# Tuning a minibinder against a Schleiferiaceae carboxypeptidase regulatory-like domain

The target is a carboxypeptidase regulatory-like domain-containing protein from Schleiferiaceae.

Target sequence: MAKAFSKAIFFISTLLIISCSPDNNPYKVTFRVTLPDGRPVQNAFIYLYTPVDNSLIDGYITTNQIGEATFSYDHKAIVEYEVGKGWYKRCDVVELQRGNIFVDVTIYPEGDPRRGCK

Starting binder: NQEENEKLMKAFKEAIEEEGKKDKSPKALRKVLKKFLKDHGFPGDPDAPKKAKPPKNPEKDLDKSDKQTQGYELVKILDRLSRRILAQ

Here is the predicted structure of the unmutated complex.
Amino acid sequence: MAKAFSKAIFFISTLLIISCSPDNNPYKVTFRVTLPDGRPVQNAFIYLYTPVDNSLIDGYITTNQIGEATFSYDHKAIVEYEVGKGWYKRCDVVELQRGNIFVDVTIYPEGDPRRGCK
Amino acid sequence: NQEENEKLMKAFKEAIEEEGKKDKSPKALRKVLKKFLKDHGFPGDPDAPKKAKPPKNPEKDLDKSDKQTQGYELVKILDRLSRRILAQ
Repeated sequence: MAKAFSKAIFFISTLLIISCSPDNNPYKVTFRVTLPDGRPVQNAFIYLYTPVDNSLIDGYITTNQIGEATFSYDHKAIVEYEVGKGWYKRCDVVELQRGNIFVDVTIYPEGDPRRGCK
Repeated sequence: NQEENEKLMKAFKEAIEEEGKKDKSPKALRKVLKKFLKDHGFPGDPDAPKKAKPPKNPEKDLDKSDKQTQGYELVKILDRLSRRILAQ
């Protein structure tokens, strides 16, 4: 019984070393979504997609309690995004770069030309 | 969570591609979308009327946004994605 316990500790230590892996998605964008008056928007949706025929990126994320959400990807890309909640939206484009790019996004009500949506 | 959403989007893409081998019609794809939403517990109906009138004070509705409203936006996104997949 005592000898079996020592072998279990050794296997656990070995597994921890093997499970160390690099960040496979080093291209990150962090959105901060706000209303026109600057208030953060929790649970806003963010849809990221490529404008070309081949759909390489189709991300769907939502903002947390401080209006933030992060998308991670494995290479540089130019992506379009649609951010919204309720009747408010914003559409624009961003280039994913290595590291964490911060993008402030204001969402606007229907009829506002600053939405940028078609 | 991005990883969970990516698994969901992958499952949807696979369902659309499988049906597209047999029937690429909008009606068939709409059936796949409806089944997918039901199987994954999403509220929302892709056949619901497209236009509700925007409220006079749209900020009021932001605090009252519910799963029904969020599900409706997801339905729109999945519908758009299905059309892109089959255009390739």

All structures and binding effects here are computed, not measured.

## The polar contacts of the helices and loop

The first step makes S65->K and R80->T, both in helix 3. Given these changes, the variant is expected to bind less well than the starting design, which stays the baseline. Binder S65 has no steady contact, while R80 forms a salt bridge with target E82 that a short, neutral threonine cannot reproduce. That is a plausible cost, but the variant has no reliable pose to confirm it.

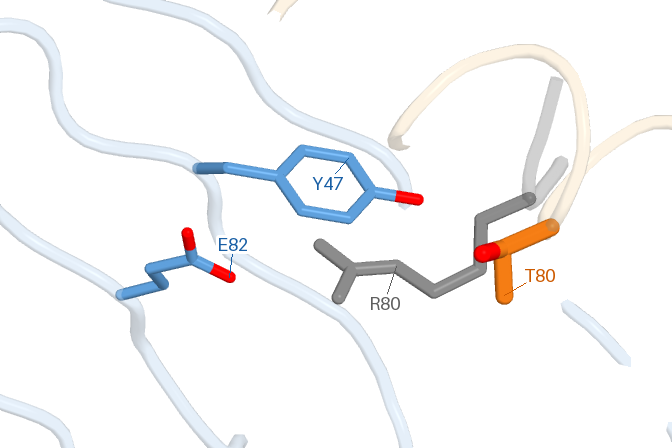
R80->T overlaid on the earlier pose near target Y47 and E82, with the old side chain gray, the new one orange and target residues blue. Each close-up shows one of several predicted models, with close polar atoms joined by dashes; the discussion ignores those that don't recur across predictions.

Next come P26->E in helix 2 and P54->K in the loop. Basically, they push predicted binding upward, and both join the baseline. Position 26 makes no lasting contact either way. Lysine 54 keeps the proline's packing against target W87 and adds a salt bridge to target E110, making it the likelier contributor.

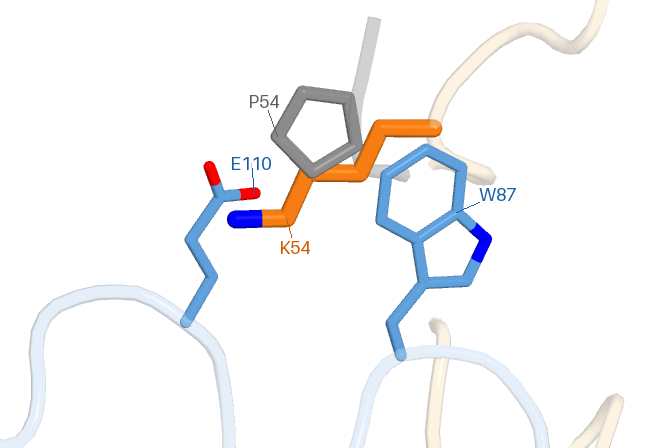
P54->K beside target W87 and E110.

The variant with K13->R in helix 1 and R84->H in helix 3 is predicted to be a weaker binder than the baseline. Both original residues pair with target D58, and R84 also hydrogen-bonds to target Y47 and rests on Y49. Histidine, shorter and mostly neutral, may fail to replace this, though the new pose is uncertain.

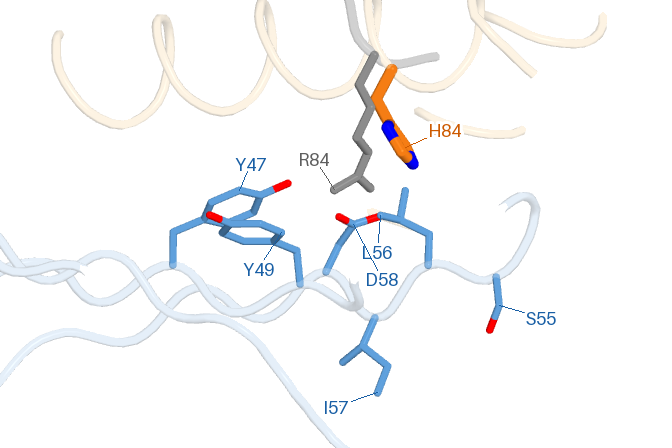
R84->H near target Y47, Y49 and D58.

Try E73->L with R80->N, both in helix 3, and predicted affinity worsens. In the baseline, E73 lies against target F45 and R80 pairs with target E82. Leucine might suit an aromatic neighbor, but asparagine removes the charge at 80. Without a dependable pose, their effects cannot be separated.

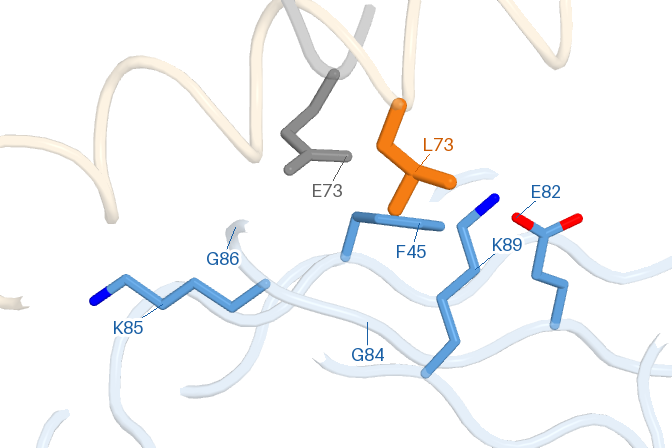
E73->L overlaid on the earlier pose near target F45, E82 and K89.

In silico, E6->N with K13->E in helix 1 should lower affinity. Position 6 only grazes the target before and after. Position 13 trades its salt bridge with target D58 for packing on target L56, and binder R84 loses its bridge to D58 too. Binder L81 gains target I57, apparently too little to replace the charge pairing.

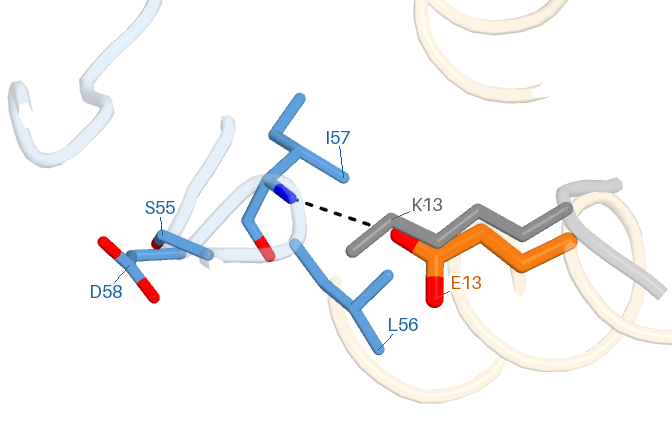
K13->E near target L56 and D58.

Binding-wise, the variant with P58->V in the loop and R80->H is predicted to be impaired. Beforehand, P58 sits on target W87 and R80 bridges to target E82. The variant cannot be placed confidently, echoing the earlier replacements of R80 and suggesting that the arginine matters.

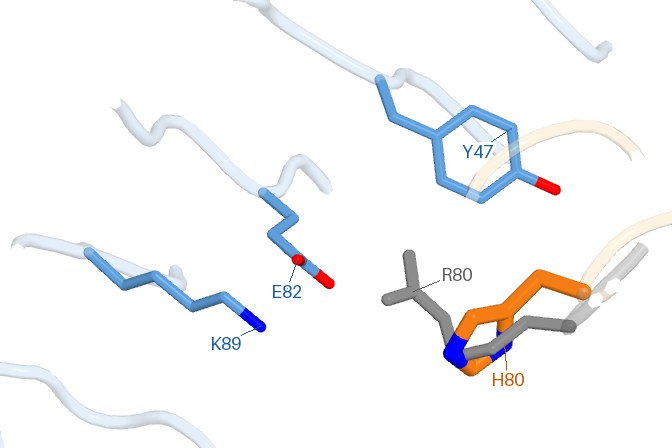
R80->H near target Y47, E82 and K89.

## Helices 1 and 3 around target F45

Given N5->V in helix 1 and E73->F in helix 3, the variant is expected to far surpass the baseline in binding, and it becomes the new baseline. The pose shifts. Position 5 gives up a hydrogen bond to the target's Y60 backbone and packs against target F45 and T62. Where E73 met only target F45, F73 also covers Y47, E82 and G84.

Binder N1 now hydrogen-bonds to target N43, and binder Q2 moves from target F71 and S72 to the backbones of Y60 and T62. A ring probably suits this aromatic patch better than an acid near target E82, but neither change is tested alone.

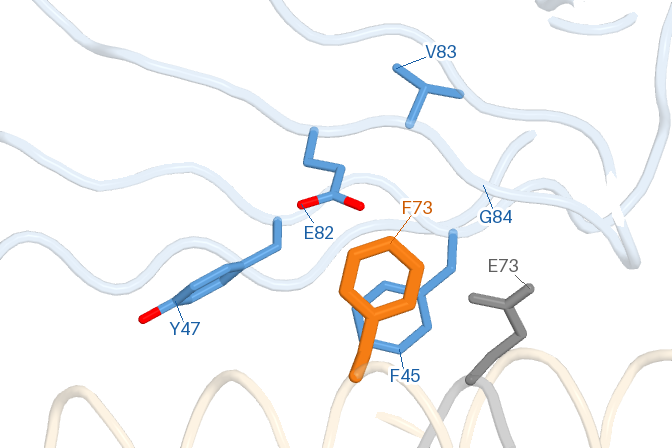
E73->F near target F45, Y47 and E82, with the old binder overlaid on the new pose.

V5->A with the loop change A52->I pushes modelled binding sharply downward. I52 gains packing on target G86 and W87, but the pose shifts, and position 5 leaves target F45 and T62 for F10 and T14. Binder N1 and Q2 also lose hydrogen bonds. Valine's bulk may help keep helix 1 seated.

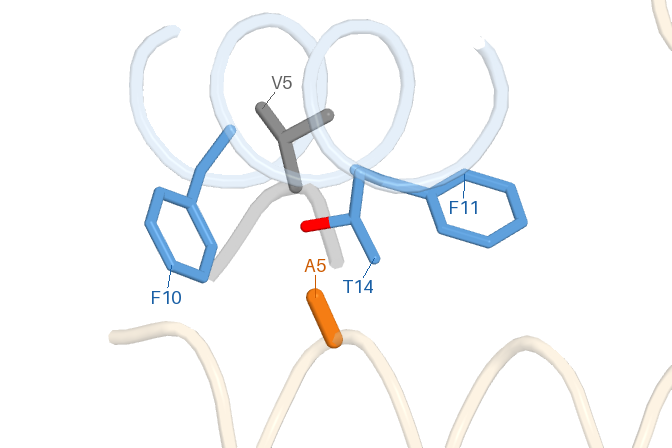
V5->A near target F10, F11 and T14, with the old binder overlaid on the new pose.

## The loop along target W87 and Y88

The variant with Q2->L in helix 1 and P58->Y is a much weaker predicted binder than the baseline. Tyrosine keeps the proline's contacts with target Y88 and P109 and adds W87. However, leucine cannot make glutamine's side-chain hydrogen bonds to target Y60 and T62, and it finds no steady partner in the shifted pose. That loss looks like the main cost.

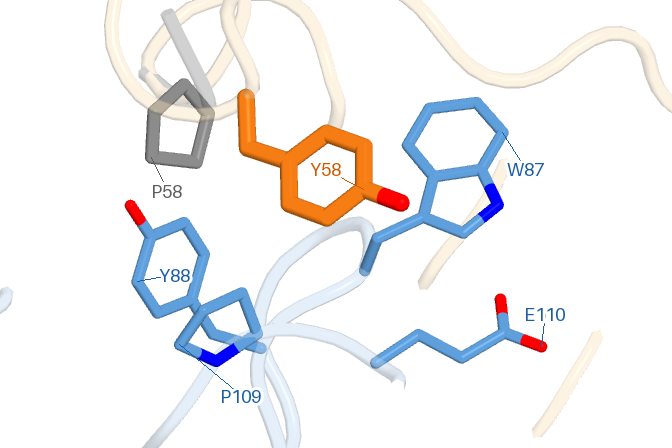
P58->Y near target W87, Y88 and P109, with the old binder overlaid on the new pose.

With K54->Y and P55->L, computed affinity worsens greatly. Both original loop residues lean on target W87, and K54 also reaches target E110. Losing the positive charge and the proline's rigidity could unsettle the loop, but no trustworthy pose emerges to check this.

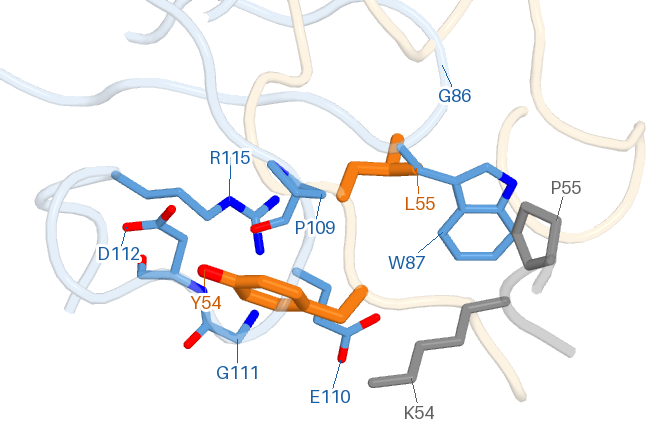
K54->Y and P55->L overlaid on the earlier pose near target W87 and E110.

In silico, L62->F in the loop with Y72->L in helix 3 should lower affinity substantially. F62 retains target L35 and K85 and adds V41 and Y88. Binder Y72, however, hydrogen-bonds to target E82 and lies against K89, whereas L72 makes no steady contact. Extra loop packing seemingly cannot cover that loss.

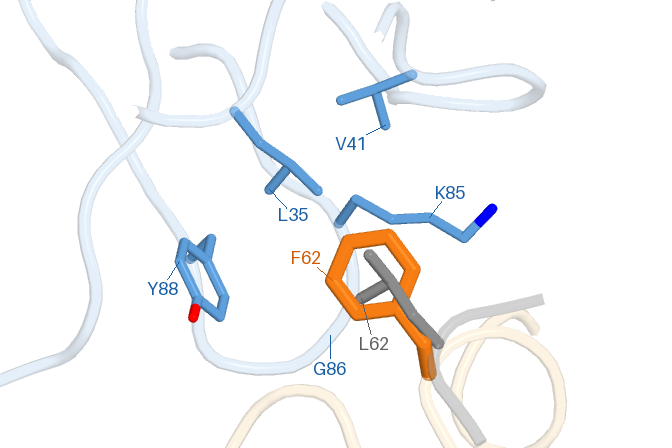
L62->F among target L35, V41, K85 and Y88.

## The helical face across the target's strands

Binding-wise, the variant with F73->Q and R80->I is predicted to be badly impaired. In the baseline, F73 covers the target's F45 and Y47 patch, while R80 now hydrogen-bonds to target Y47 and the T50 backbone and lies along Y49. The variant's placement is uncertain, but both changes plausibly weaken the hold around Y47.

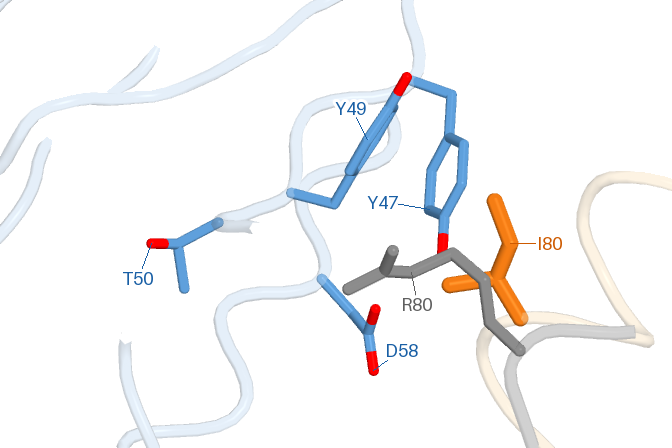
R80->I overlaid on the earlier pose near target Y47, Y49 and T50.

Given K13->R and the helix 3 change D66->H, binding is expected to fall far short of the baseline. R13 keeps the bridge to target D58 but loses lysine's hydrogen bond and packing with target Y60. H66 still touches target K85, without aspartate's salt bridge. Either loss could matter.

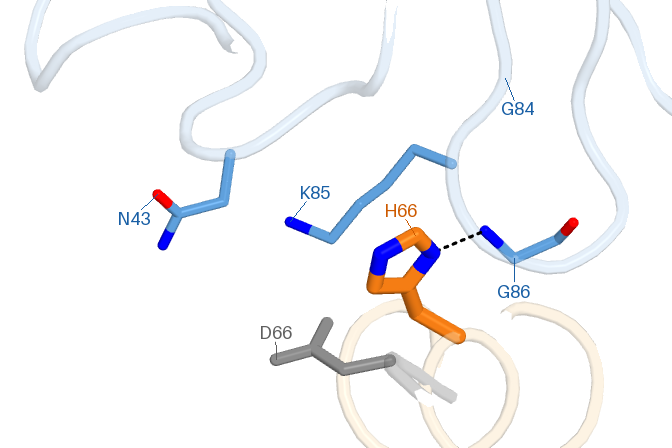
D66->H near target K85, with the old binder overlaid on the new pose.

Basically, Q2->W with P58->L sends predicted binding steeply down. Tryptophan lies on target F45 and T62 without glutamine's hydrogen bonds, and binder V5 loses those same partners, as if crowded out. L58 keeps target Y88 but lets go of P109.

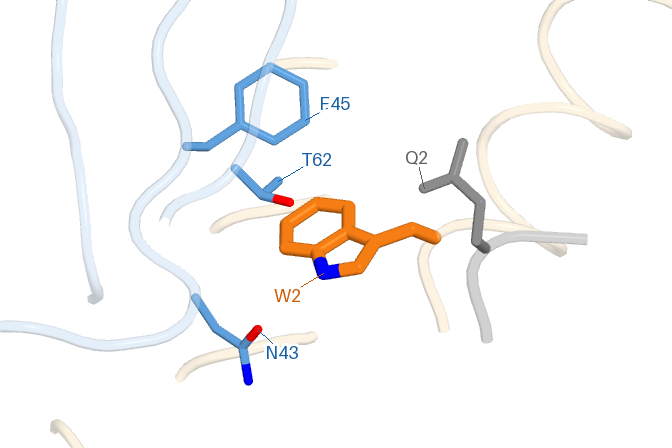
Q2->W near target F45 and T62, with the old binder overlaid on the new pose.

The variant with A52->I and, in helix 3, I77->F is modelled as a much weaker binder. Position 52 goes from brushing target W87 to packing on G86. Position 77 leaves target Y47 for D58 and Y60 as the pose shifts, and binder M9 loses target F45. The ring may be too large here, although A52->I, also part of an earlier losing pair, could contribute.

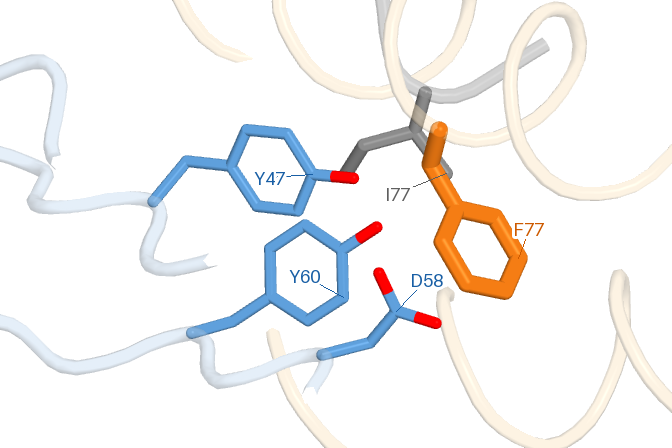
I77->F near target Y47, D58 and Y60.

Try F73->V with R84->W, and predicted affinity drops heavily. Position 84 touches target L56 either way. V73 keeps target F45 and picks up Y60 but loses Y47, E82 and G84, while helix 1 moves toward target F10 and F11. Valine is probably too small to span the patch.

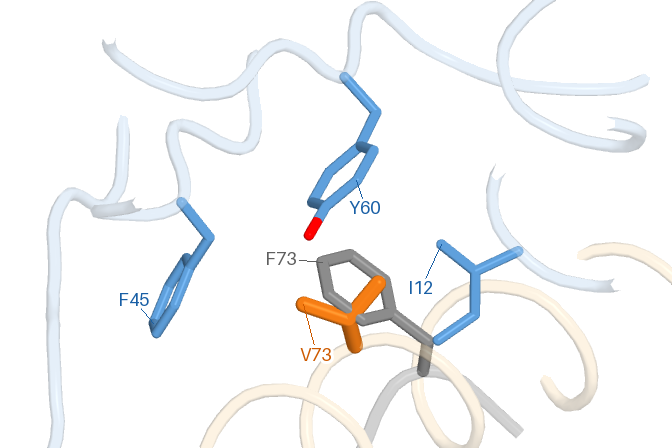
F73->V near target F45 and Y60, with the old binder overlaid on the new pose.

In silico, F73->I with R80->E should greatly reduce affinity. Isoleucine lacks the flat ring that covers target F45 and Y47. Glutamate replaces a hydrogen-bond donor to Y47 with a negative charge in a region containing target E82. With no reliable pose, these remain chemical guesses.

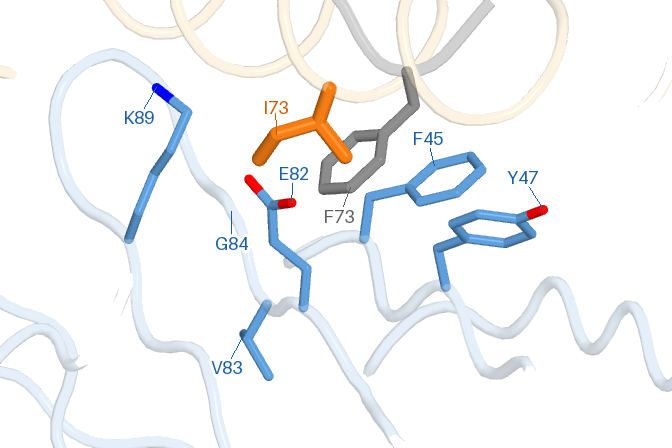
F73->I overlaid on the earlier pose near target F45, Y47 and E82.

## The edges of the interface

Binding-wise, the variant with E59->I in the loop and Q68->V in helix 3 is computed to be severely impaired. I59 stays on target Y88 and removes a like-charge encounter with D37, but sacrifices the salt bridge to target R39. Position 68 moves from target G86 to W87, and helix 1 shifts toward target F10 and F11. The polar originals may help set the pose.

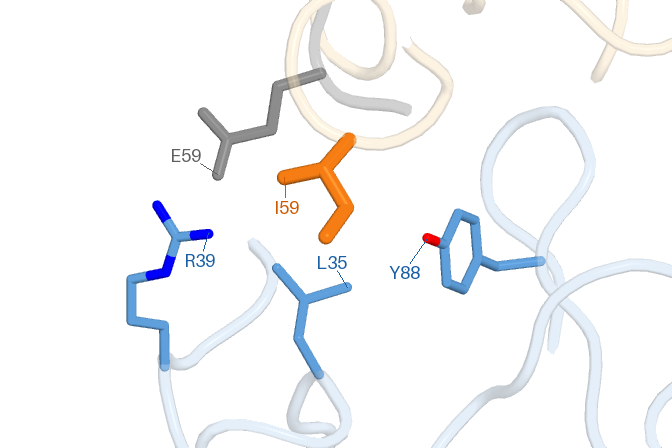
E59->I near target R39 and Y88, with the old binder overlaid on the new pose.

The variant with N1->Q at the N-terminus and L78->Y in helix 3 is predicted to be a stronger binder, and both changes are kept. Position 1 loses its hydrogen bond to target N43 and merely brushes T62, while position 78 has no steady contact before or after. Binder L62 gains packing on target Y88, but the contacts do not really explain the improvement.

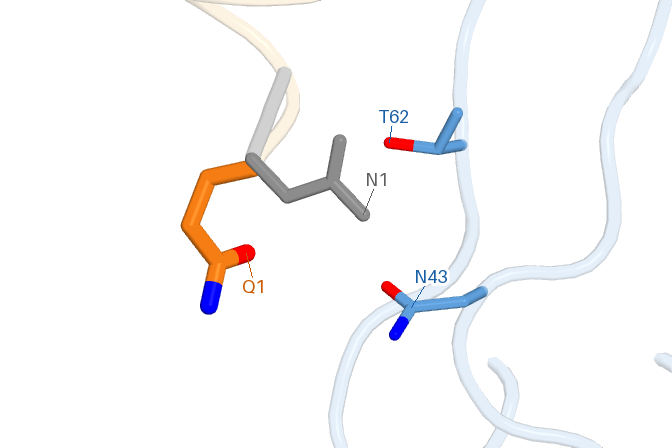
N1->Q near target N43 and T62.

## The interface as a whole

The best design carries N1->Q, N5->V, P26->E, P54->K, E73->F and L78->Y. It is predicted to bind far better than the start, with a confidently modelled interface.

Final binder: QQEEVEKLMKAFKEAIEEEGKKDKSEKALRKVLKKFLKDHGFPGDPDAPKKAKKPKNPEKDLDKSDKQTQGYFLVKIYDRLSRRILAQ

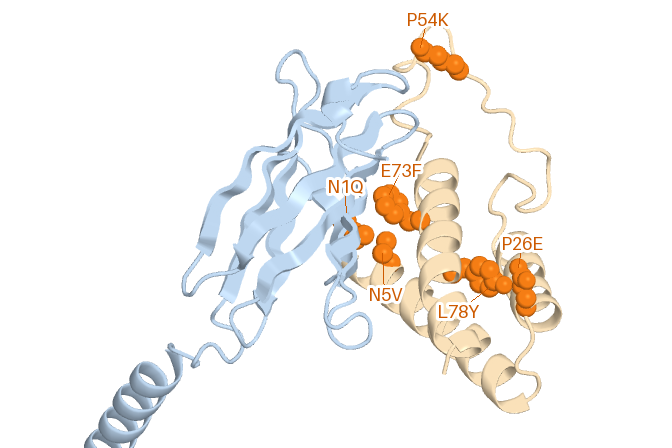
The final complex, with the target pale blue, the binder pale orange and side chains that differ from the start as orange spheres.

Because the changes come in pairs, preferences at single positions are inferences. The predictions favor hydrophobic cover over target F45 and Y47: an aromatic ring at binder position 73, branched side chains at 5 and 77, and M9 alongside. Around that core they favor hydrogen bonds from Q2 to target Y60 and T62, from Y72 to target E82, and from R80 to target Y47.

Farther out, the favored design matches charges, pairing K13 with target D58, E59 with target R39, D66 with target K85 and K76 with target E82. Its loop lays P55, P58 and L62 across target W87 and Y88. K54 is retained, though its bridge to target E110 does not persist.

The predictions argue against replacing R80, using a smaller nonaromatic residue at 73, shrinking V5 or enlarging I77. They also disfavor trading hydrogen bonds and salt bridges for hydrophobic bulk, which often adds local packing while contacts elsewhere slip away.